The target is a chromate resistance protein from Chloroflexota.

Target sequence: MKWVTRQNLHIDRTACAWLIRKYLDAEAVFVFVPKETDPETVEGHTFDFRGGEYSHEGKRCTFEVMLARHGLDADPALVEMGRILRDADVLPSRSRRPEAAGVDAVIRGFQRTAPDDHEKLRLTEPLYDALYAYCQMKLANQQPRPATPRPRLRLSRRPTTPE

Starting binder: MSVREAAKNYAELMMFLYINARDPELRRLWDRQMAEMRRIARTGDAELYRRYQGEHRRVLERYLRMPEFREKLRENPYYRGAAERLGIRYEQ

Predicted complex (target, then binder):
């Protein structure tokens, strides 16, 4: 399926593209159009357009809107990832999530090193894979564990990798 | 419900079928059907809606009753709401 967004990608649209390819459409083909393009003239599914199919709703970023719409907010690691990405996109220096500033810094680096938007998607894919896995580990460390006779210095275990 | 709202709900359910499809032929069909309803939702074209609505309803009632789609629909309030607004039967 063709997925269409504004060119010159940043955090929100690279993250949405990752979510689309990973969870919604493994056969996604991404098309990048000028900022001033009328979404009514676009052939394909629009995301992160003003007045488009997927956009910000209140305090939720487009990524968070996609989670809710597709029932992906049942995965608490995706929810946590969405919070980090929202903060990284909006106010990274004021986030209670220290990861937000780190993600923002790396994505800003890609603005200078990536030759085009397709390369930005290629470069951010393993970053977002790692961020998702990190969120799984972070939440696993917060879960109660069954009592076992183990050393106190033992690290928490993460769930078996799904897929 | 207006033609625009109805067509939007049909397009949403076609998206649900598309993202859950395994068959490439069905994915292509449902992508096309989704685009038809997205056009109607944008334009409000009542004649095109009357022309296409019956086939889209038949497709949705056929496939949303299949166990693999029905169980996923039950778990998704957003798409379940679209089916209920259109009166699409899926529990049988």
């Amino acid at each position: 399926m063709k997925w269409v967004t504004r060119q010159n990608l940043h955090i929100d649209r690279t993250a949405c593209a990752w979510l689309i390819r990973k969870y919604l459409d493994a056969e996604a083909v991404f098309v990048f159009v000028p900022k001033e393009t009328d979404p009514e003239t676009v052939e394909g599914h629009t995301f992160d357009f003003r007045g488009g199919e997927y956009s910000h709703e209140g305090k939720r970023c487009t990524f968070e809107v996609m989670l809710a719409r597709h029932g992906l907010d049942a995965d608490p690691a995706l929810v946590e990832m969405g919070r980090i990405l929202r903060d990284a996109d909006v106010l990274p220096s004021r986030s209670r999530r220290p990861e937000a500033a780190g993600v923002d810094a790396v994505i800003r680096g890609f603005q200078r090193t990536a030759p085009d938007d397709h390369e930005k998607l290629r470069l951010t894919e393993p970053l977002y894979d790692a961020l998702y896995a990190y969120c799984q580990m972070k939440l696993a460390n917060q879960q109660p564990r069954p009592a076992t006779p183990r050393p106190r210095l033992r690290l928490s275990r993460r769930p078996t990798t799904p897929e | 419900m207006s033609v625009r709202e109805a067509a939007k709900n049909y397009a949403e359910l076609m998206m649900f079928l598309y993202i859950n499809a395994r068959d490439p032929e069905l994915r292509r069909l449902w992508d096309r059907q989704m685009a038809e309803m997205r056009r109607i939702a944008r334009t409000g074209d009542a004649e095109l809606y009357r022309r296409y609505q019956g086939e889209h309803r038949r497709v949705l009632e056929r496939y949303l009753r299949m166990p693999e789609f029905r169980e996923k629909l039950r778990e998704n309030p957003y798409y379940r709401g679209a089916a209920e607004r259109l009166g699409i039967r899926y529990e049988q």

All structures and effects on binding here come from a prediction model's assessment of the interface, not from measurement.

## Asp31Tyr

Asp31, in the binder's second helix, rests against the target's Met1. Replacing it with tyrosine is predicted to destabilize the complex severely. The model cannot place this mutant reliably, so there are no new contacts to read, but the aromatic ring may be too bulky for the spot. The starting design remains the parent.

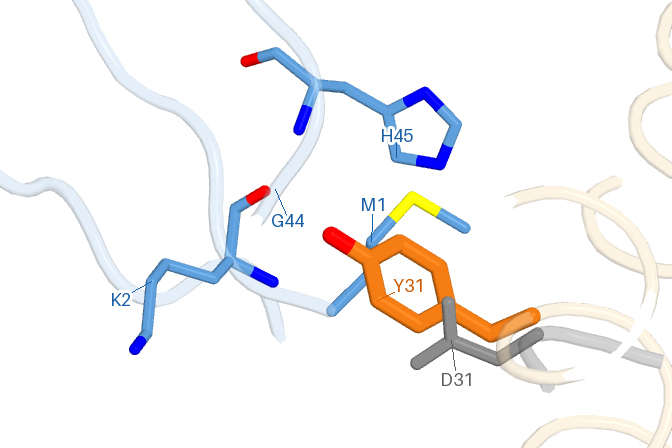
Asp31Tyr laid onto the parent's pose, with the old side chain in gray, the new one in orange, and target Met1, Lys2, Gly44 and His45 in blue. Only one of the repeated predictions is pictured each time, with dashes for its possible hydrogen bonds; the text follows the consensus of the predictions, so the two can differ.

## Met34Asp

One turn along, binder Met34 lies against the target's His45. Changing it to aspartate is expected to enhance affinity greatly, and this mutant becomes the parent.

Asp34 hydrogen-bonds to His45 and touches target Met1. Histidine's ring is polar, so a carboxylate probably suits it better than a greasy methionine. Elsewhere, binder Met15 and Arg42 gain contacts with target Tyr54 and Thr41, respectively, while binder Glu12 ends up near target Glu53.

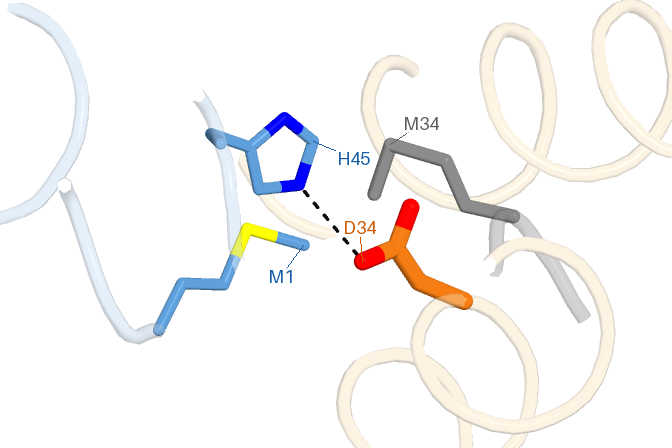
Met34Asp with target Met1 and His45.

## Glu12Arg and Arg80Gly

Glu12, in the binder's first helix, shares a negative charge with nearby target Glu53. This mutant turns it into arginine and puts glycine in place of Arg80, a fifth-helix residue with no consistent target contact. The pair is far inferior by the score and is dropped.

No dependable binding arrangement emerges. Reversing the charge looks attractive, but glycine tends to loosen helices, and either mutation could be responsible.

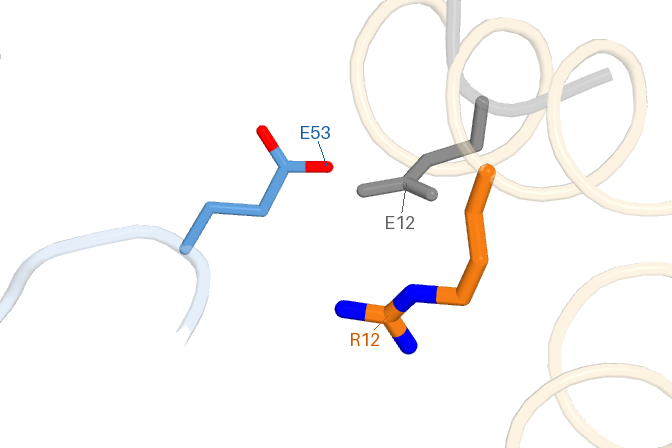
Glu12Arg with target Glu53.

## Ala11Arg and Asp31Glu

Binder Ala11, in the first helix, has no lasting contact with the target, while Asp31 touches target Met1. Here they become arginine and glutamate. Together, the mutations are predicted to stabilize the complex, and both carry forward.

Arg11 forms a salt bridge with target Glu53 and a hydrogen bond to the backbone of target Gly44, while Glu31 stays against Met1. Some contacts lapse, including binder Arg38's own bond to Gly44. Arginine's reach is a plausible source of the gain, though the two mutations cannot be separated.

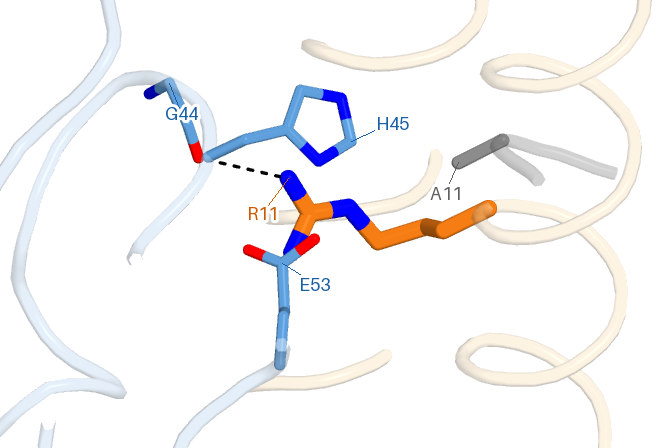
Ala11Arg with target Gly44, His45 and Glu53.

## Met15Leu

In the parent, first-helix Met15 leans on the target's Trp3. Leucine in its place is superior by the score, giving a new parent.

Leu15 touches both Trp3 and target His45, and its compact, branched shape may fit these rings better than flexible methionine does. The gain comes even though binder Arg11 loses its salt bridge to target Glu53, which suggests that the bridge is dispensable.

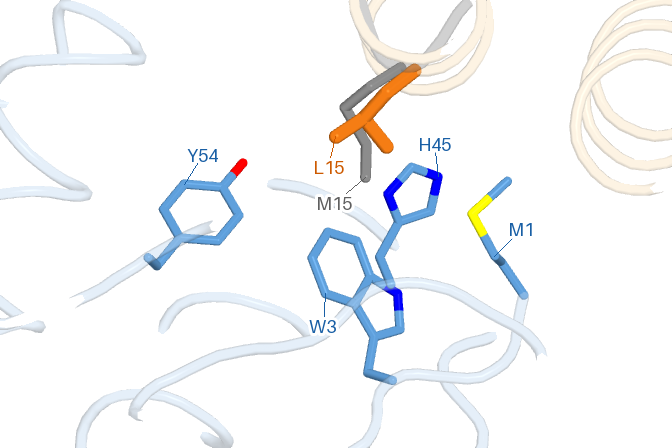
Met15Leu with target Met1, Trp3, His45 and Tyr54.

## Leu48Ala

Leu48 sits in the binder's third helix and makes no regular contact with the target. Trimming it to alanine leaves predicted affinity about the same, so the parent stays. Ala48 finds no partner either, as one would expect away from the interface.

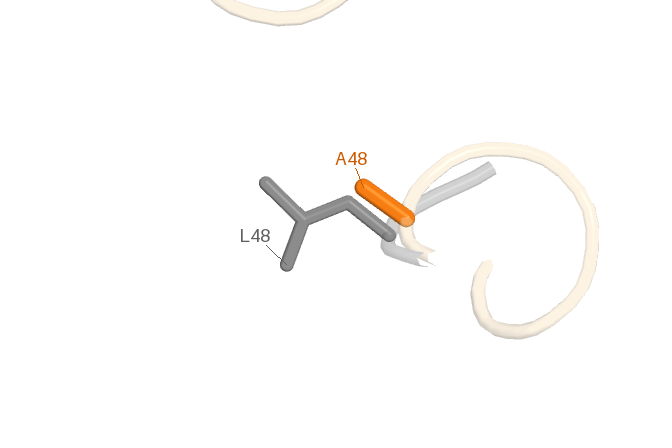
Leu48Ala, with no target residue close enough to draw.

## Tyr78Trp

Binder Tyr78, in the fifth helix, lies along target Arg69 and hydrogen-bonds to it. The tryptophan mutant is roughly level with the parent by the score and is not kept.

Trp78 holds the contact but loses the bond. Meanwhile, binder Tyr79 gains a hydrogen bond to target His70, and binder Arg42 settles against target Glu40. These changes may cancel out, and either aromatic ring seems acceptable beside Arg69.

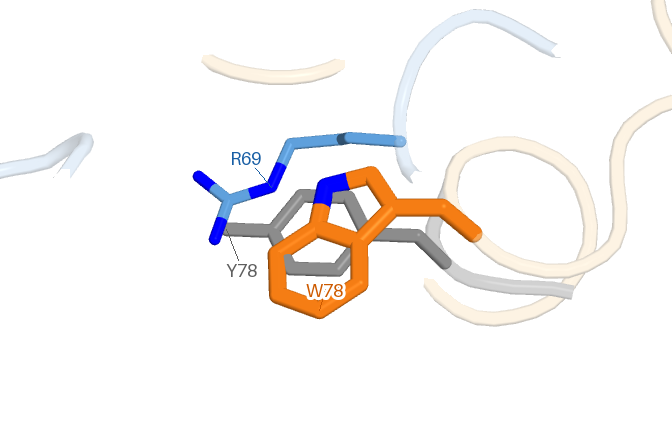
Tyr78Trp with target Arg69.

## Ile19Ala

Ile19, in the binder's first helix, makes a hydrophobic contact with target Leu24. Shortening it to alanine is expected to reduce affinity sharply, and isoleucine stays.

Ala19 still touches Leu24, but binder Tyr18 loses its bond to the backbone of target Met1, and binder Asp34 lets go of target His45. The larger side chain probably helps seat the binder so that those polar contacts can form.

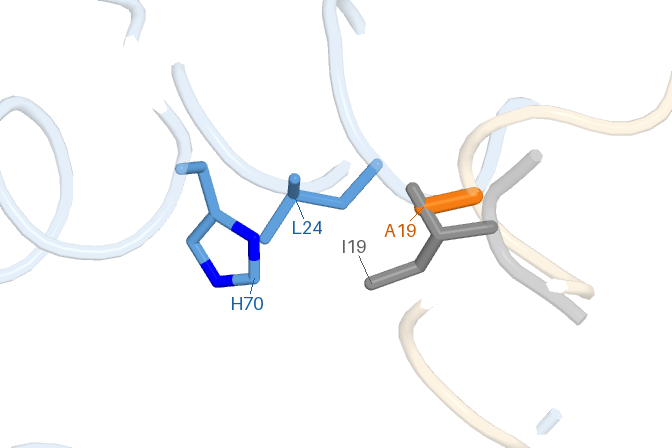
Ile19Ala with target Leu24 and His70.

## Leu15Phe and Leu29Phe

Two binder leucines become phenylalanine: Leu15, which meets target Trp3 and His45, and Leu29, a second-helix residue without a stable target partner. The combination is predicted to destabilize the complex strongly and is discarded.

The model finds no convincing placement for it. Extra bulk could crowd the interface, disturb the binder's own fold, or both.

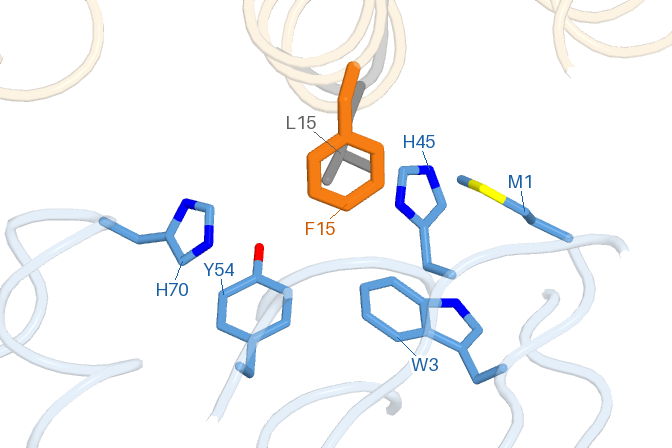
Leu15Phe in the double mutant, with target Met1, Trp3, His45, Tyr54 and His70.

## Leu15Phe

This mutant changes only Leu15, the binder's neighbor to target Trp3 and His45. By the score it is far inferior to the parent, which keeps its leucine.

Phe15 retains Trp3 and reaches target Met1 and His70, but it leaves His45, and binder Asp34 no longer sits snugly against that histidine. The large ring seems to spoil the fit around His45. This mutation alone could account for the double mutant's poor showing.

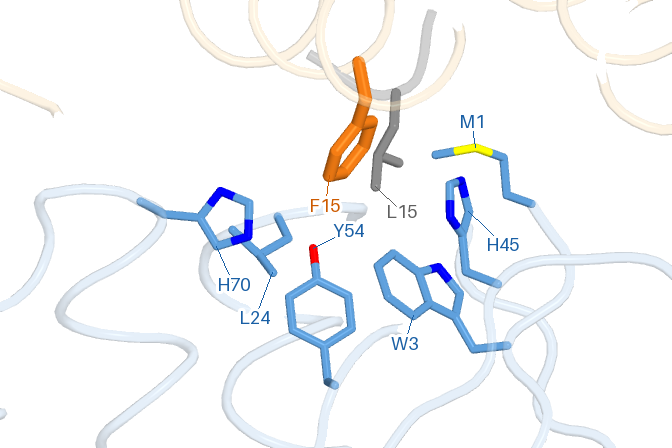
Leu15Phe with target Met1, Trp3, Leu24, His45, Tyr54 and His70.

## Arg11Gly and Asp34Glu

Binder Arg11 bonds to the backbone of target Gly44, and binder Asp34 both touches and hydrogen-bonds to target His45. Swapping in glycine and glutamate is expected to reduce affinity greatly, so neither is retained.

Gly11 has no consistent target contact, while Glu34 keeps the His45 bond and touches target Met1. Binder Leu15 loses target Trp3, and binder Arg38 loses target Val42. A missing anchor, a more flexible helix or a longer acid could each have shifted the interface.

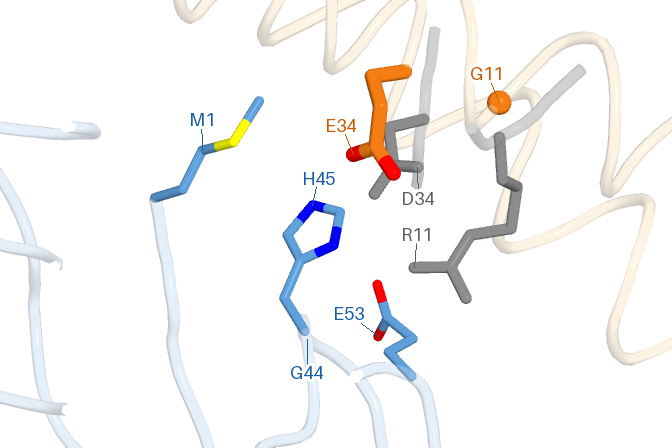
Asp34Glu and Arg11Gly with target Met1, Gly44, His45 and Glu53.

## Tyr18Val

Tyr18, in the binder's first helix, presses against target Met1 and Asp25, hydrogen-bonding to Asp25 and to the Met1 backbone. Valine here is predicted to destabilize the complex markedly, and the parent stands.

Val18 keeps only a nonpolar contact with Met1. Binder Trp30 now meets Met1 and target His45, while binder Asp34 loses its hold on that histidine. Tyrosine likely matters because it combines a broad ring with a hydroxyl, and valine offers neither.

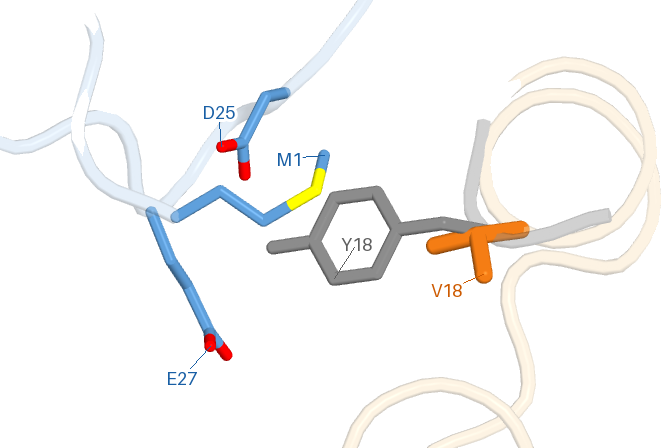
Tyr18Val with target Met1, Asp25 and Glu27.

## Arg11Ala and Met14Phe

Binder Arg11, which bonds to target Gly44, reverts to alanine. Met14, on the same helix but without a persistent target contact, becomes phenylalanine. The mutant is inferior by the score and is set aside.

Neither new residue engages the target. Binder Arg38 moves its bonding from target Val42 to Gly44 and His45, and binder Tyr18 loses its bond to target Met1. Removing the arginine may drive this rearrangement, but Phe14 could contribute.

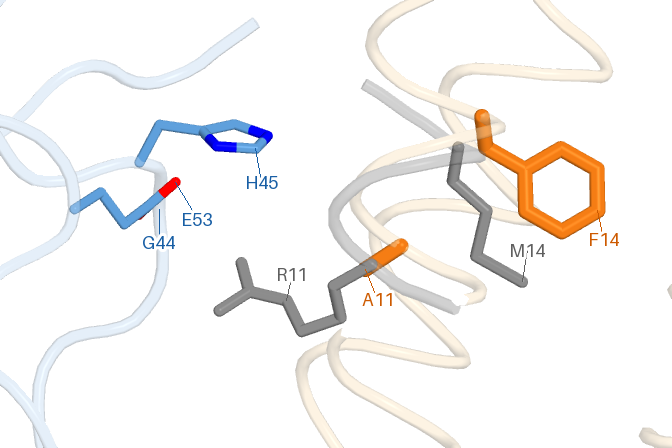
Arg11Ala and Met14Phe with target Gly44, His45 and Glu53.

## Glu31Thr and Arg42Tyr

On the binder's second helix, Glu31 touches target Met1 and bonds to its backbone, while Arg42 only grazes target Glu40. With threonine and tyrosine in their places, the predicted stability of the complex is essentially unchanged. The parent is kept.

Thr31 hardly reaches Met1, whereas Tyr42 lies against target Glu40 and Thr41. A gain at one site may offset a loss at the other, or neither may matter much.

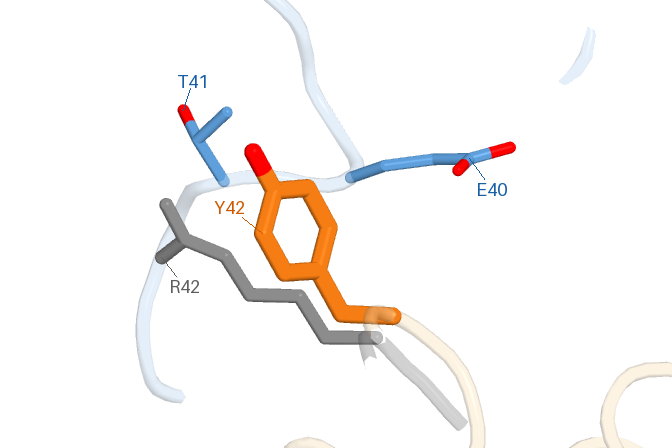
Arg42Tyr with target Glu40 and Thr41.

## Lys8Arg and Arg11Lys

In the binder's first helix, Lys8 forms a salt bridge with target Glu40, and Arg11 bonds to the backbone of target Gly44. This mutant exchanges the two residues, preserving charge. It is expected to reduce affinity substantially and goes no further.

Arg8 keeps the salt bridge, but Lys11 has no lasting partner. Binder Tyr18 and Arg38 also lose their bonds to the backbones of target Met1 and Val42. Position 11 may need arginine's length and hydrogen-bonding geometry, although an effect of Arg8 cannot be excluded.

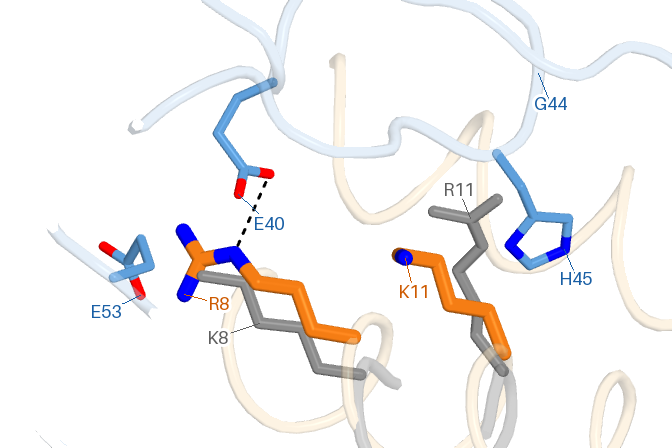
Arg11Lys and Lys8Arg with target Glu40, Gly44, His45 and Glu53.

## Arg38Met and Arg42Glu

Binder Arg38 bonds to the backbones of target Thr41 and Val42 and lies along Val42 and Glu43, while binder Arg42 skims target Glu40. Changing them to methionine and glutamate is predicted to destabilize the complex severely, and both are rejected.

The mutant's position is too uncertain for its contacts to be read. Methionine cannot donate arginine's hydrogen bonds, and glutamate may be repelled by this acidic stretch of the target, so either could be at fault.

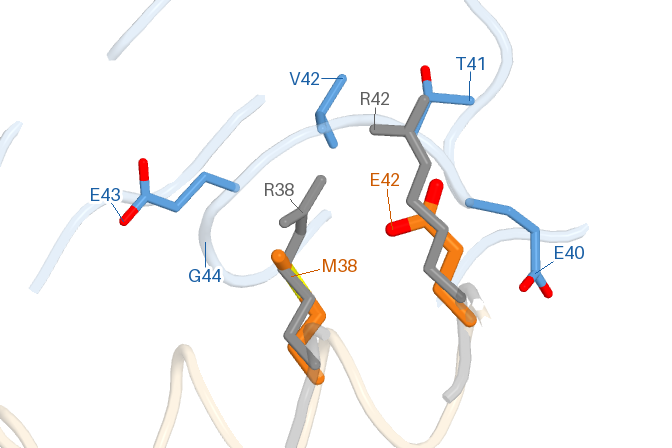
Arg38Met and Arg42Glu with target Glu40, Thr41, Val42, Glu43 and Gly44.

## What the predictions favor

The best design is the parent established by Met15Leu, which also carries Ala11Arg, Asp31Glu and Met34Asp. It is far superior to the start by the score, and its interface is modelled with confidence.

Final binder: MSVREAAKNYRELMLFLYINARDPELRRLWERQDAEMRRIARTGDAELYRRYQGEHRRVLERYLRMPEFREKLRENPYYRGAAERLGIRYEQ

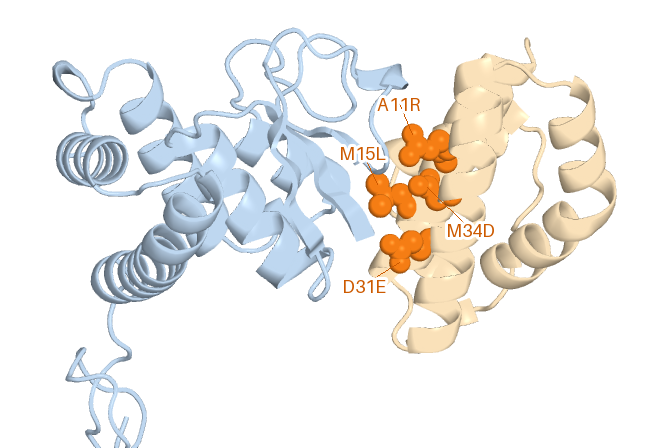
The final complex, with the target in pale blue, the binder in pale orange, and side chains that differ from the start as orange spheres.

The predictions favor a binder that meets the target's His45 with a hydrogen-bonding aspartate at position 34 and a medium-sized leucine at 15, which also covers target Trp3. Beside these, they favor tyrosine at 18 for target Met1 and Asp25, and a full-sized isoleucine at 19 against target Leu24. Single mutations support each of these choices.

Arginines at binder positions 11 and 38 appear to grip the target's backbone between Thr41 and Gly44, though that evidence comes from paired mutations. Binder Lys8 pairs with target Glu40, and aromatic rings at 78 and 79 meet target Arg69 and His70. Positions 42 and 48 look more forgiving, and 78 accepts tryptophan.

The models argue against large rings at binder positions 15 and 31, and against shrinking 18 or 19. Replacing the arginine at 11 or 38 also looks risky, and at 11 a positive charge alone may not be enough.